Q: The target is a DinB family protein from Flammeovirgaceae.

Target sequence: MTDIEPIKKNLKDGPLFLENMLKEIPEGLLKERRIKGKWSIHEHACHLVDVQQMINARFIKFRDEEKPEVKPYLPGTNVADDFLMELPLKETVAKFTEFREELLEIVADFDEQVWQKKVIHPEYEPFNPYIFLRHVMMHDHFHMYRIEESWLTNQAFLRIV

Starting nanobody, numbered sequentially along the chain: QVQLVETGGGLVQAGGSLRLSCAASGNTDDISGMGWYRQAPGKQRELVAAILTKGITGYADSVQGRFTISRDNAKNAVYLQMNSLTPEDTAVYFCNARVSTLSGGEGPYGYWGQGTQVTVSS

A model of the two together, with the target as the first chain:
């Protein structure tokens, strides 16, 4: 687990990466669902903030419980997310920094035993707080990749059915 | 698991006001926000108002300026103040406690109340 500090640094900088990317994107593209069956840039960006409360609650649970377990959620059936679309983008994204600072404070004093604590997960084995921390970093970049893809892809290569 | 109990629906004349309440009970640790949705007969359920745990709010264009969503974190409750009601606001109103996940990405799910009828007469 020699990469915990690099991962924390990446997580700390994540809101800046998102905010700077969004500043480059023409306003007219933000709410457009340019790829059939996929979220808009607006939805992806708001999702990164929306999920932070759950992420932070999970790290607290993993720290404090002897045998933590993550329970499965039933997936939604609607690919569009009107809840996210109605959130004000700039105000919502401004909260990302606050949530990320809270995350880093929660995990600041985790030791090796906490990072390696077994977590019962319905889909993943093995699973522990270290794997989850890395997963959160990868999740940030997954959605930022989708934002950039939706922005940069030439209209001629977007097939609207 | 979370249980949602809605109150405050009823019959009101156009131009009138109603206040909907939704109380959440159970384990709310995974709730990222709450929302009010509505469904008129023969139509899809649509979002009316949304609130995140840190107080960010959003509204459908059709209710902007007339409806106000608010949250009382101490009571685990969310409210919808509905002013200047019109017959087009007639619907069953549902409270939703939103859960977002990291896996599978798009289209989160959550917990739903039973719905409360709002009828606006002309």

A: All structures and binding outcomes here are predictions from modeling, not measurements.

Q: What happens with D30M in the nanobody's CDR1, K54Y in CDR2 and S100E in CDR3?

A: Predicted binding is greatly reduced, and the nanobody cannot be placed reliably. In the parent sequence, K54 forms salt bridges with target E98 and E102, and S100 hydrogen-bonds to target D50. Losing that lysine and putting an acid near D50 could both hurt, while D30 had little contact to lose.

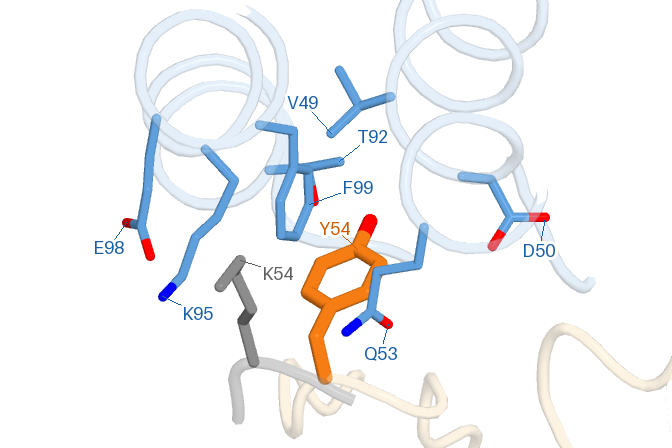
K54Y near target E98 and F99, with the old side chain gray, the new one orange and target residues blue. The close-ups each come from a single predicted structure, whose polar contacts are dashed; the discussion ignores those that don't recur across predictions.

Q: What about I56R in CDR2, with V99M and L102M in CDR3?

A: This design is expected to be a much weaker binder, with no dependable pose. Binder I56 lay against target P88 and K95, V99 against target Y73, and L102 among target V51, M54, I55, F132, H135 and H139. Longer side chains may fit these sites poorly, though their effects cannot be separated.

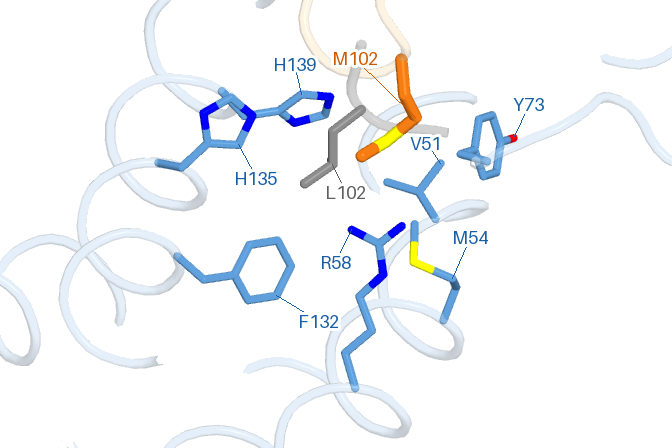
L102M with target V51, M54, F132 and H139.

Q: And P108T alone, in CDR3?

A: Predicted binding is improved, so this becomes the parent sequence. Proline only grazed target D81, and threonine brushes the target loop at T77, N78, V79 and D81. Elsewhere, binder D30 gains a salt bridge to target R58, and binder L102 and E106 gain backbone hydrogen bonds to target H135 and W39. Removing proline's rigid ring may let CDR3 settle better.

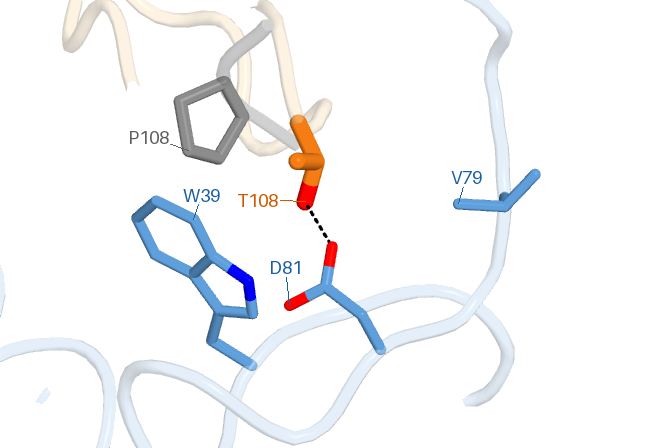
P108T with target W39, V79 and D81.

Q: How does the parent sequence take S32G in CDR1, Y59W in CDR2 and R98F in CDR3?

A: Predicted binding drops sharply, and the nanobody adopts a different pose. Binder S32 and R98 both engaged target D50, through a hydrogen bond and a salt bridge that neither replacement side chain can make. F98 instead rests on target L74 and P75, while G32 and W59 have no lasting contact.

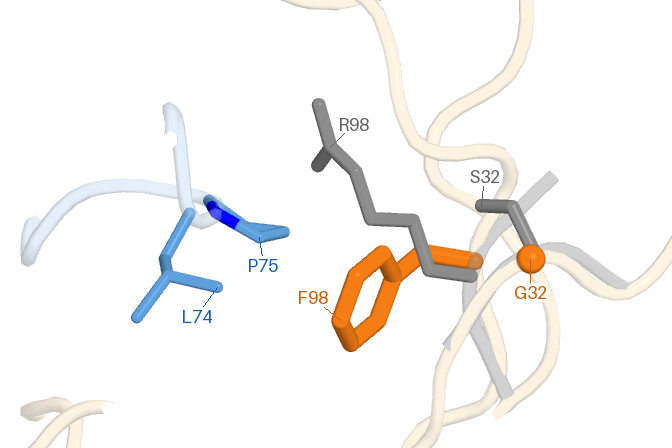
R98F and S32G with target L74 and P75, the old binder overlaid on the new pose.

Q: What do I56L and T57V in CDR2 do together with E106F in CDR3?

A: A much weaker binder is expected. Binder E106 hydrogen-bonded to target H44 and the W39 backbone, whereas phenylalanine, lacking polar side-chain atoms, only skims W39. Of the isoleucine's contacts with target P88, T92 and K95, L56 keeps just T92. Position 57 remains peripheral.

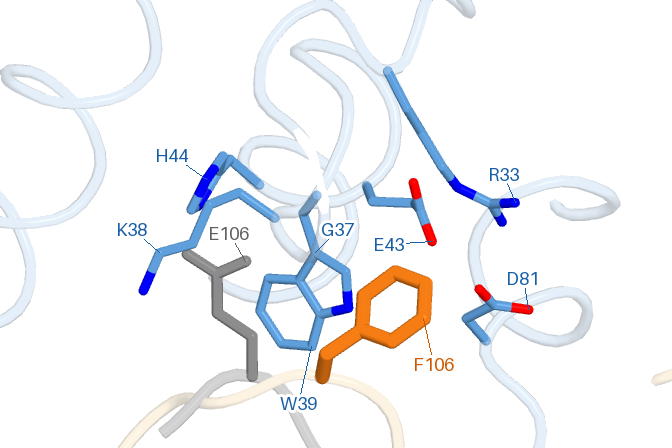
E106F with target K38, W39 and H44.

Q: What does Y111E in CDR3 do?

A: Predicted binding is essentially unchanged, and the parent sequence stays. Binder position 111 trades packing against target Y73 for a hydrogen bond to it, so an aromatic ring seems optional here. The salt bridge from binder K54 to target E98 also disappears without an evident net cost.

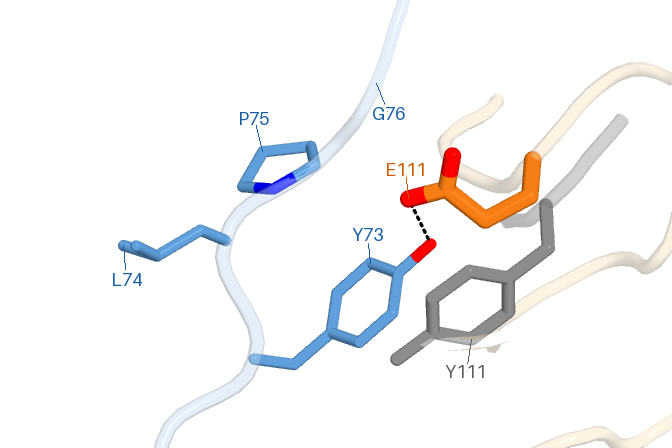
Y111E with target Y73, L74 and P75.

Q: Suppose D30N in CDR1 comes with T101S and G104R in CDR3?

A: Predicted binding stays about level, and the replacements are not kept. Binder N30 hydrogen-bonds to target R58 in place of the aspartate's salt bridge, suggesting that a neutral polar partner can serve. S101 still grazes target H47, and R104 finds no steady partner.

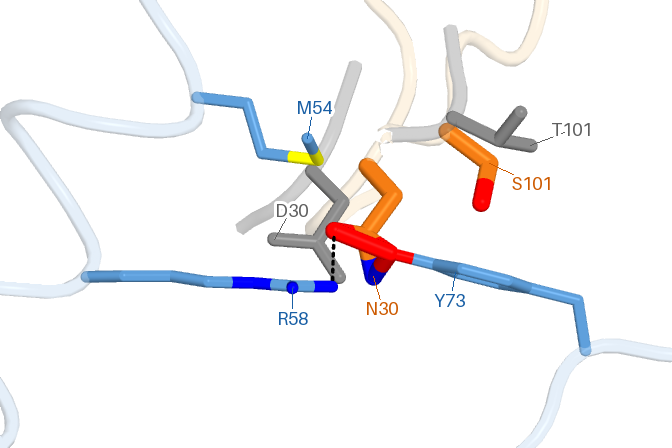
D30N and T101S with target M54, R58 and Y73.

Q: What about G58R by itself, in CDR2?

A: Predicted binding is greatly reduced. The glycine sat close to target E86, L87 and P88, and arginine adds a salt bridge and a hydrogen bond to E86. However, binder L47 loses its packing on target F83, and binder L102 its packing on target H135. The extra bulk may disturb the wider fit more than the new charge pair repays.

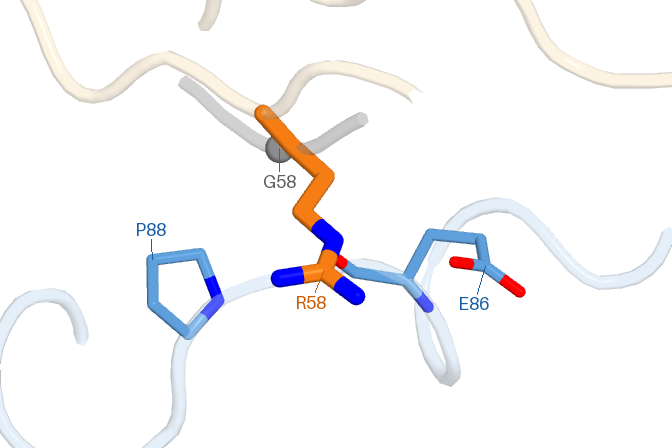
G58R with target E86 and P88.

Q: And M34L in CDR1, G58L in CDR2 and L102G in CDR3?

A: The design is expected to bind far more weakly, and its placement is uncertain. Binder M34 had only marginal contact with target F83. L102G removes the side chain that filled the largely hydrophobic site around target V51, M54 and F132, and G58L again adds bulk beside the target's E86 loop. Either could account for the result.

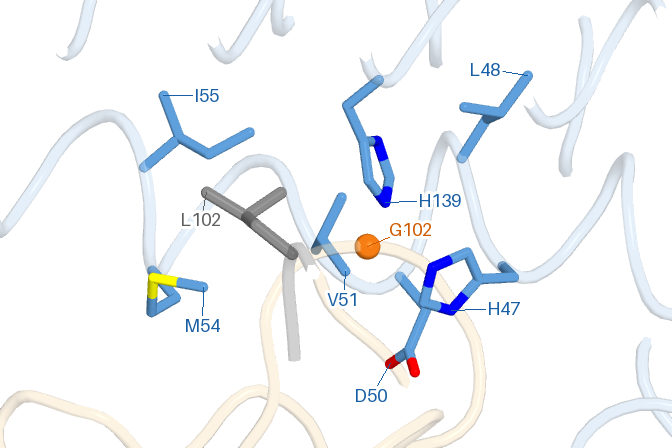
L102G with target V51, M54 and H139, the variant overlaid on the earlier pose.

Q: What comes of G33S and M34F in CDR1, plus Y109H in CDR3?

A: A stronger binder is expected, and all three replacements enter the parent sequence. Where glycine made only faint contact, binder S33 hydrogen-bonds to target D50 and packs against target F83. F34 stays at the edge of F83, and position 109 shifts from target P75 to Y73. A small hydroxyl beside the acid is a plausible benefit, but its contribution is not isolated.

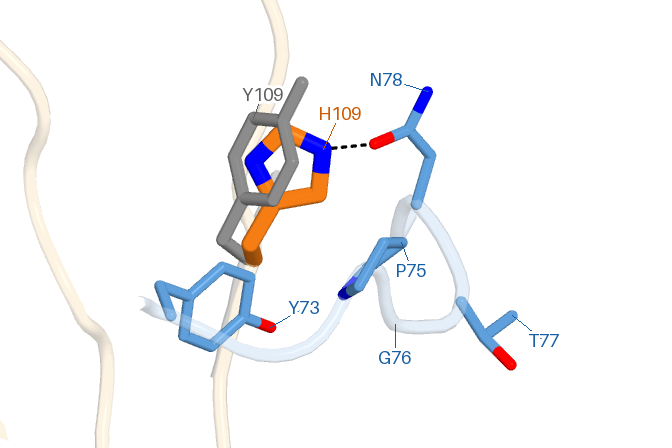
Y109H with target Y73, P75 and G76.

Q: How do T101F, L102H and E106W fare, all in CDR3?

A: Predicted binding falls a long way. Binder F101 gains contact with target Y73, but H102 keeps only target H135 from the leucine's broad site. W106 loses the hydrogen bonds to target W39 and H44. These rings seem to match their surroundings less well than the leucine and glutamate did.

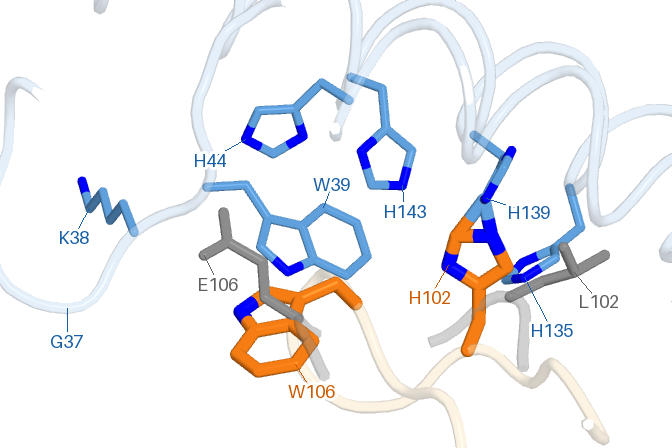
L102H and E106W with target W39, H44, H135 and H139.

Q: What about D29K in CDR1, T53V in CDR2 and L102P in CDR3?

A: This is expected to be a far weaker binder. D29K replaces a salt bridge to target K61 with a like charge. Binder P102 still meets target M54, H135 and H139, but loses V51, I55, F132 and the backbone hydrogen bond to H135. Binder V53 adds packing on target F99, apparently too little to compensate.

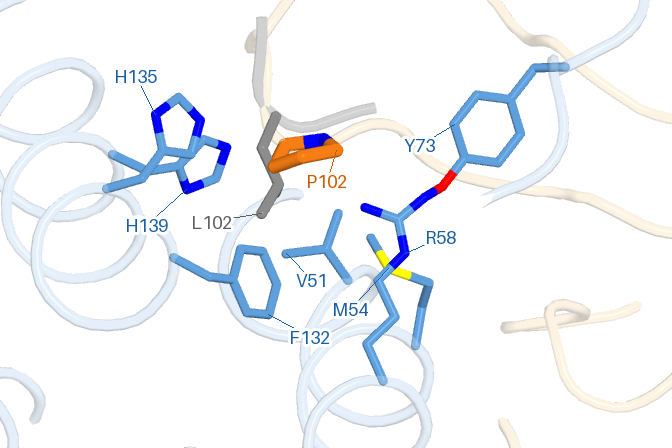
L102P with target V51, M54, F132 and H135.

Q: And L52I and T53G in CDR2, with S103R in CDR3?

A: Predicted binding is improved, making this the parent sequence. Binder R103 forms a salt bridge with target E123, where serine had no stable contact. I52 preserves the leucine's packing on target V49, D50, F83 and L87, while G53 loosens contact with target Q53. Binder I56 also gains packing on target P88. The charge pair may help, though the three replacements are only seen together.

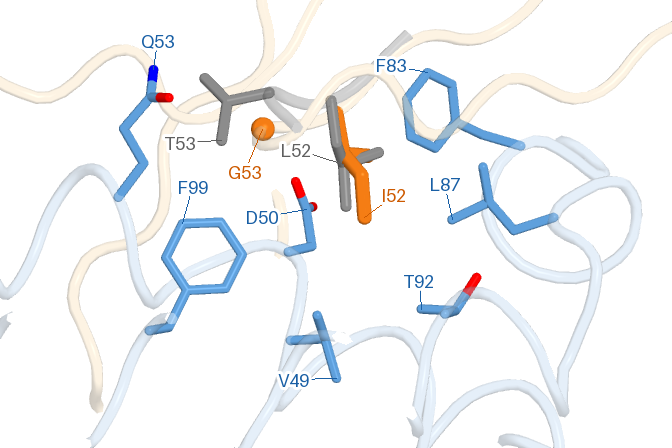
L52I and T53G with target V49, Q53, F83 and L87.

Q: What follows from I31E and S33Y in CDR1, with G105F in CDR3?

A: Predicted binding is much reduced, with no convincing arrangement of the complex. Binder S33 fitted against target D50 and F83, and G105 lay near target W39, F142 and H143, so large rings may crowd either spot. Binder I31 only brushed target M54.

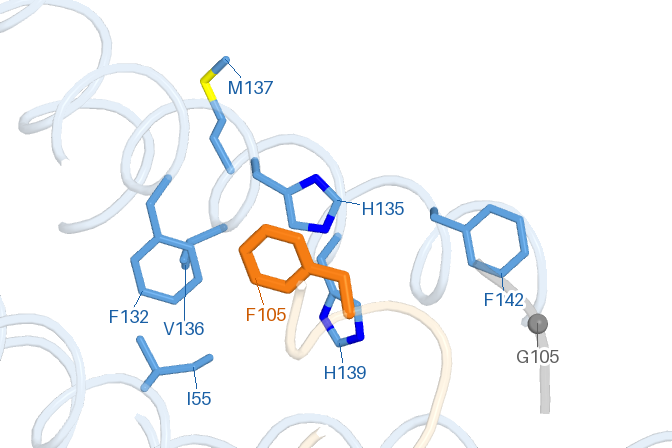
G105F with target H135, H139 and F142, the variant overlaid on the earlier pose.

Q: What about R98N, R103E and E106I in CDR3?

A: Much weaker binding is expected. Binder N98 keeps contact with target F83 but loses the salt bridges to target D50 and D81. I106 moves to target F142, giving up the hydrogen bond to H44. Binder E103 switches partners from target E123 to R58, so it still has a salt bridge, and the losses at 98 and 106 look the likelier causes.

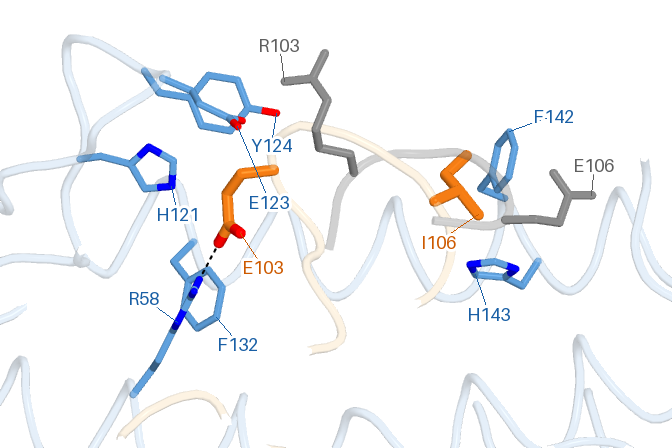
R103E and E106I with target R58, E123 and F142.

Q: How does the nanobody respond to S33T in CDR1, with R98H and L102R in CDR3?

A: Predicted binding is severely reduced, and no reliable pose emerges. Histidine at binder position 98 is shorter than arginine and mostly neutral, probably a poor partner for target D50 and D81. Binder R102 brings charge to a largely hydrophobic site, and T33 adds a methyl group where serine met target D50 and F83.

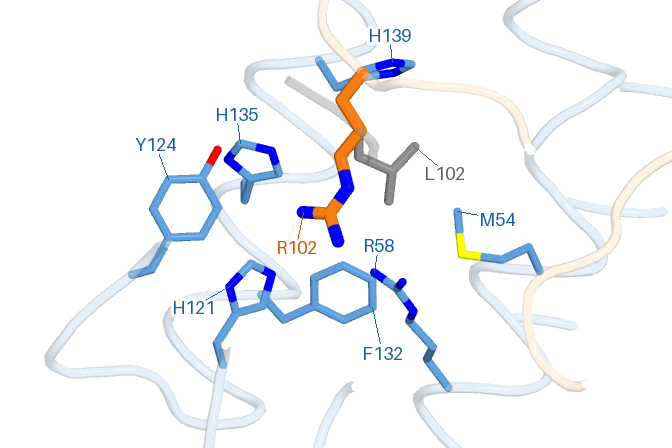
L102R with target M54, R58, F132 and H139.

Q: And S33A in CDR1, I56L in CDR2 and R103F in CDR3?

A: The expectation is a much weaker binder. Binder A33 still touches target F83 but cannot hydrogen-bond to D50. F103 exchanges the salt bridge to target E123 for packing on Y124 and H135. L56 contacts target E91 and T92, again losing P88 and K95.

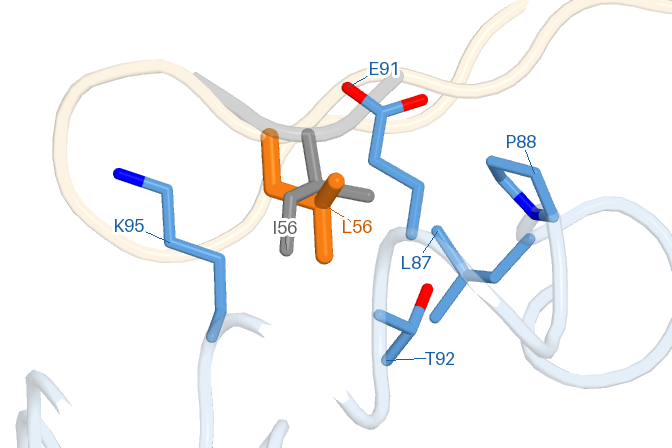
I56L with target P88, E91, T92 and K95.

Q: What does I56V do on its own?

A: Predicted binding is about the same, so the parent sequence retains isoleucine. Valine keeps the contacts with target P88, T92 and K95 and adds E91. Both residues branch at the beta carbon, which may suit this surface better than leucine's shape.

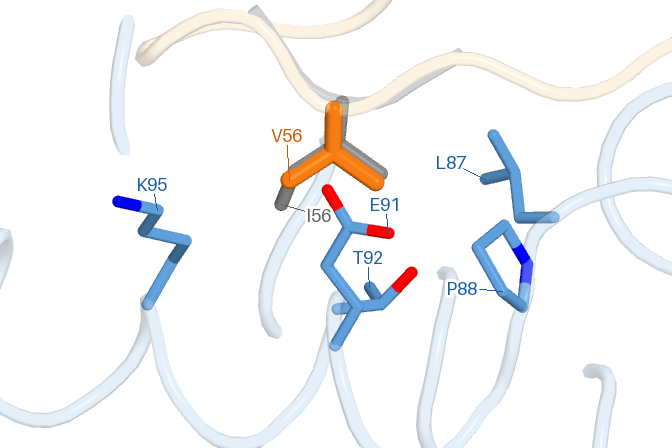
I56V with target P88, E91, T92 and K95.

Q: Which design is best overall?

A: It carries G33S, M34F, L52I, T53G, S103R, P108T and Y109H. Its predicted binding is greatly improved over the start, and its interface is modeled with confidence.

Final sequence: QVQLVETGGGLVQAGGSLRLSCAASGNTDDISSFGWYRQAPGKQRELVAAIIGKGITGYADSVQGRFTISRDNAKNAVYLQMNSLTPEDTAVYFCNARVSTLRGGEGTHGYWGQGTQVTVSS

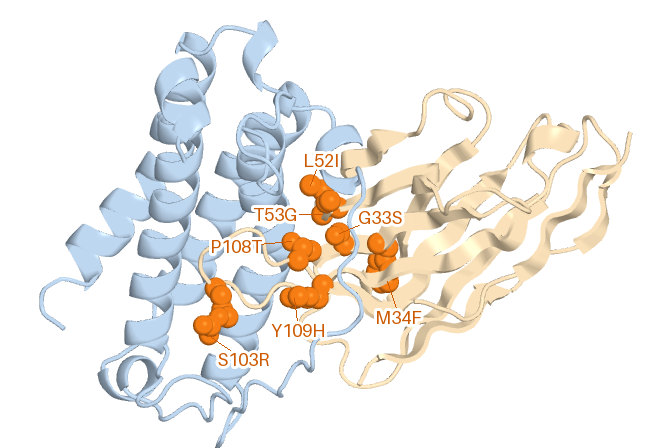
The final complex, with the target pale blue, the binder pale orange and side chains differing from the start as orange spheres.

Q: What does this target want from a binder?

A: The predictions favor polar partners around target D50: serines at binder positions 32 and 33, and arginine at 98, which also reaches target D81. They favor leucine at 102 for the site lined by target V51, M54, I55 and F132. Binder L47, A50 and I52 cover target F83, and isoleucine or valine suits position 56.

Around these, the favored design pairs binder K54 with target E98 and E102, R103 with target E123, D29 with target K61, and E106 with target H44. Threonine is preferred over proline at binder position 108, while 30 and 111 tolerate the polar alternatives N30 and E111.

The predictions argue against bulk at binder position 58, even when it adds a salt bridge. They also discourage replacing binder R98 or L102, putting hydrophobic residues at 106, or enlarging S33, although those warnings all come from designs with several replacements.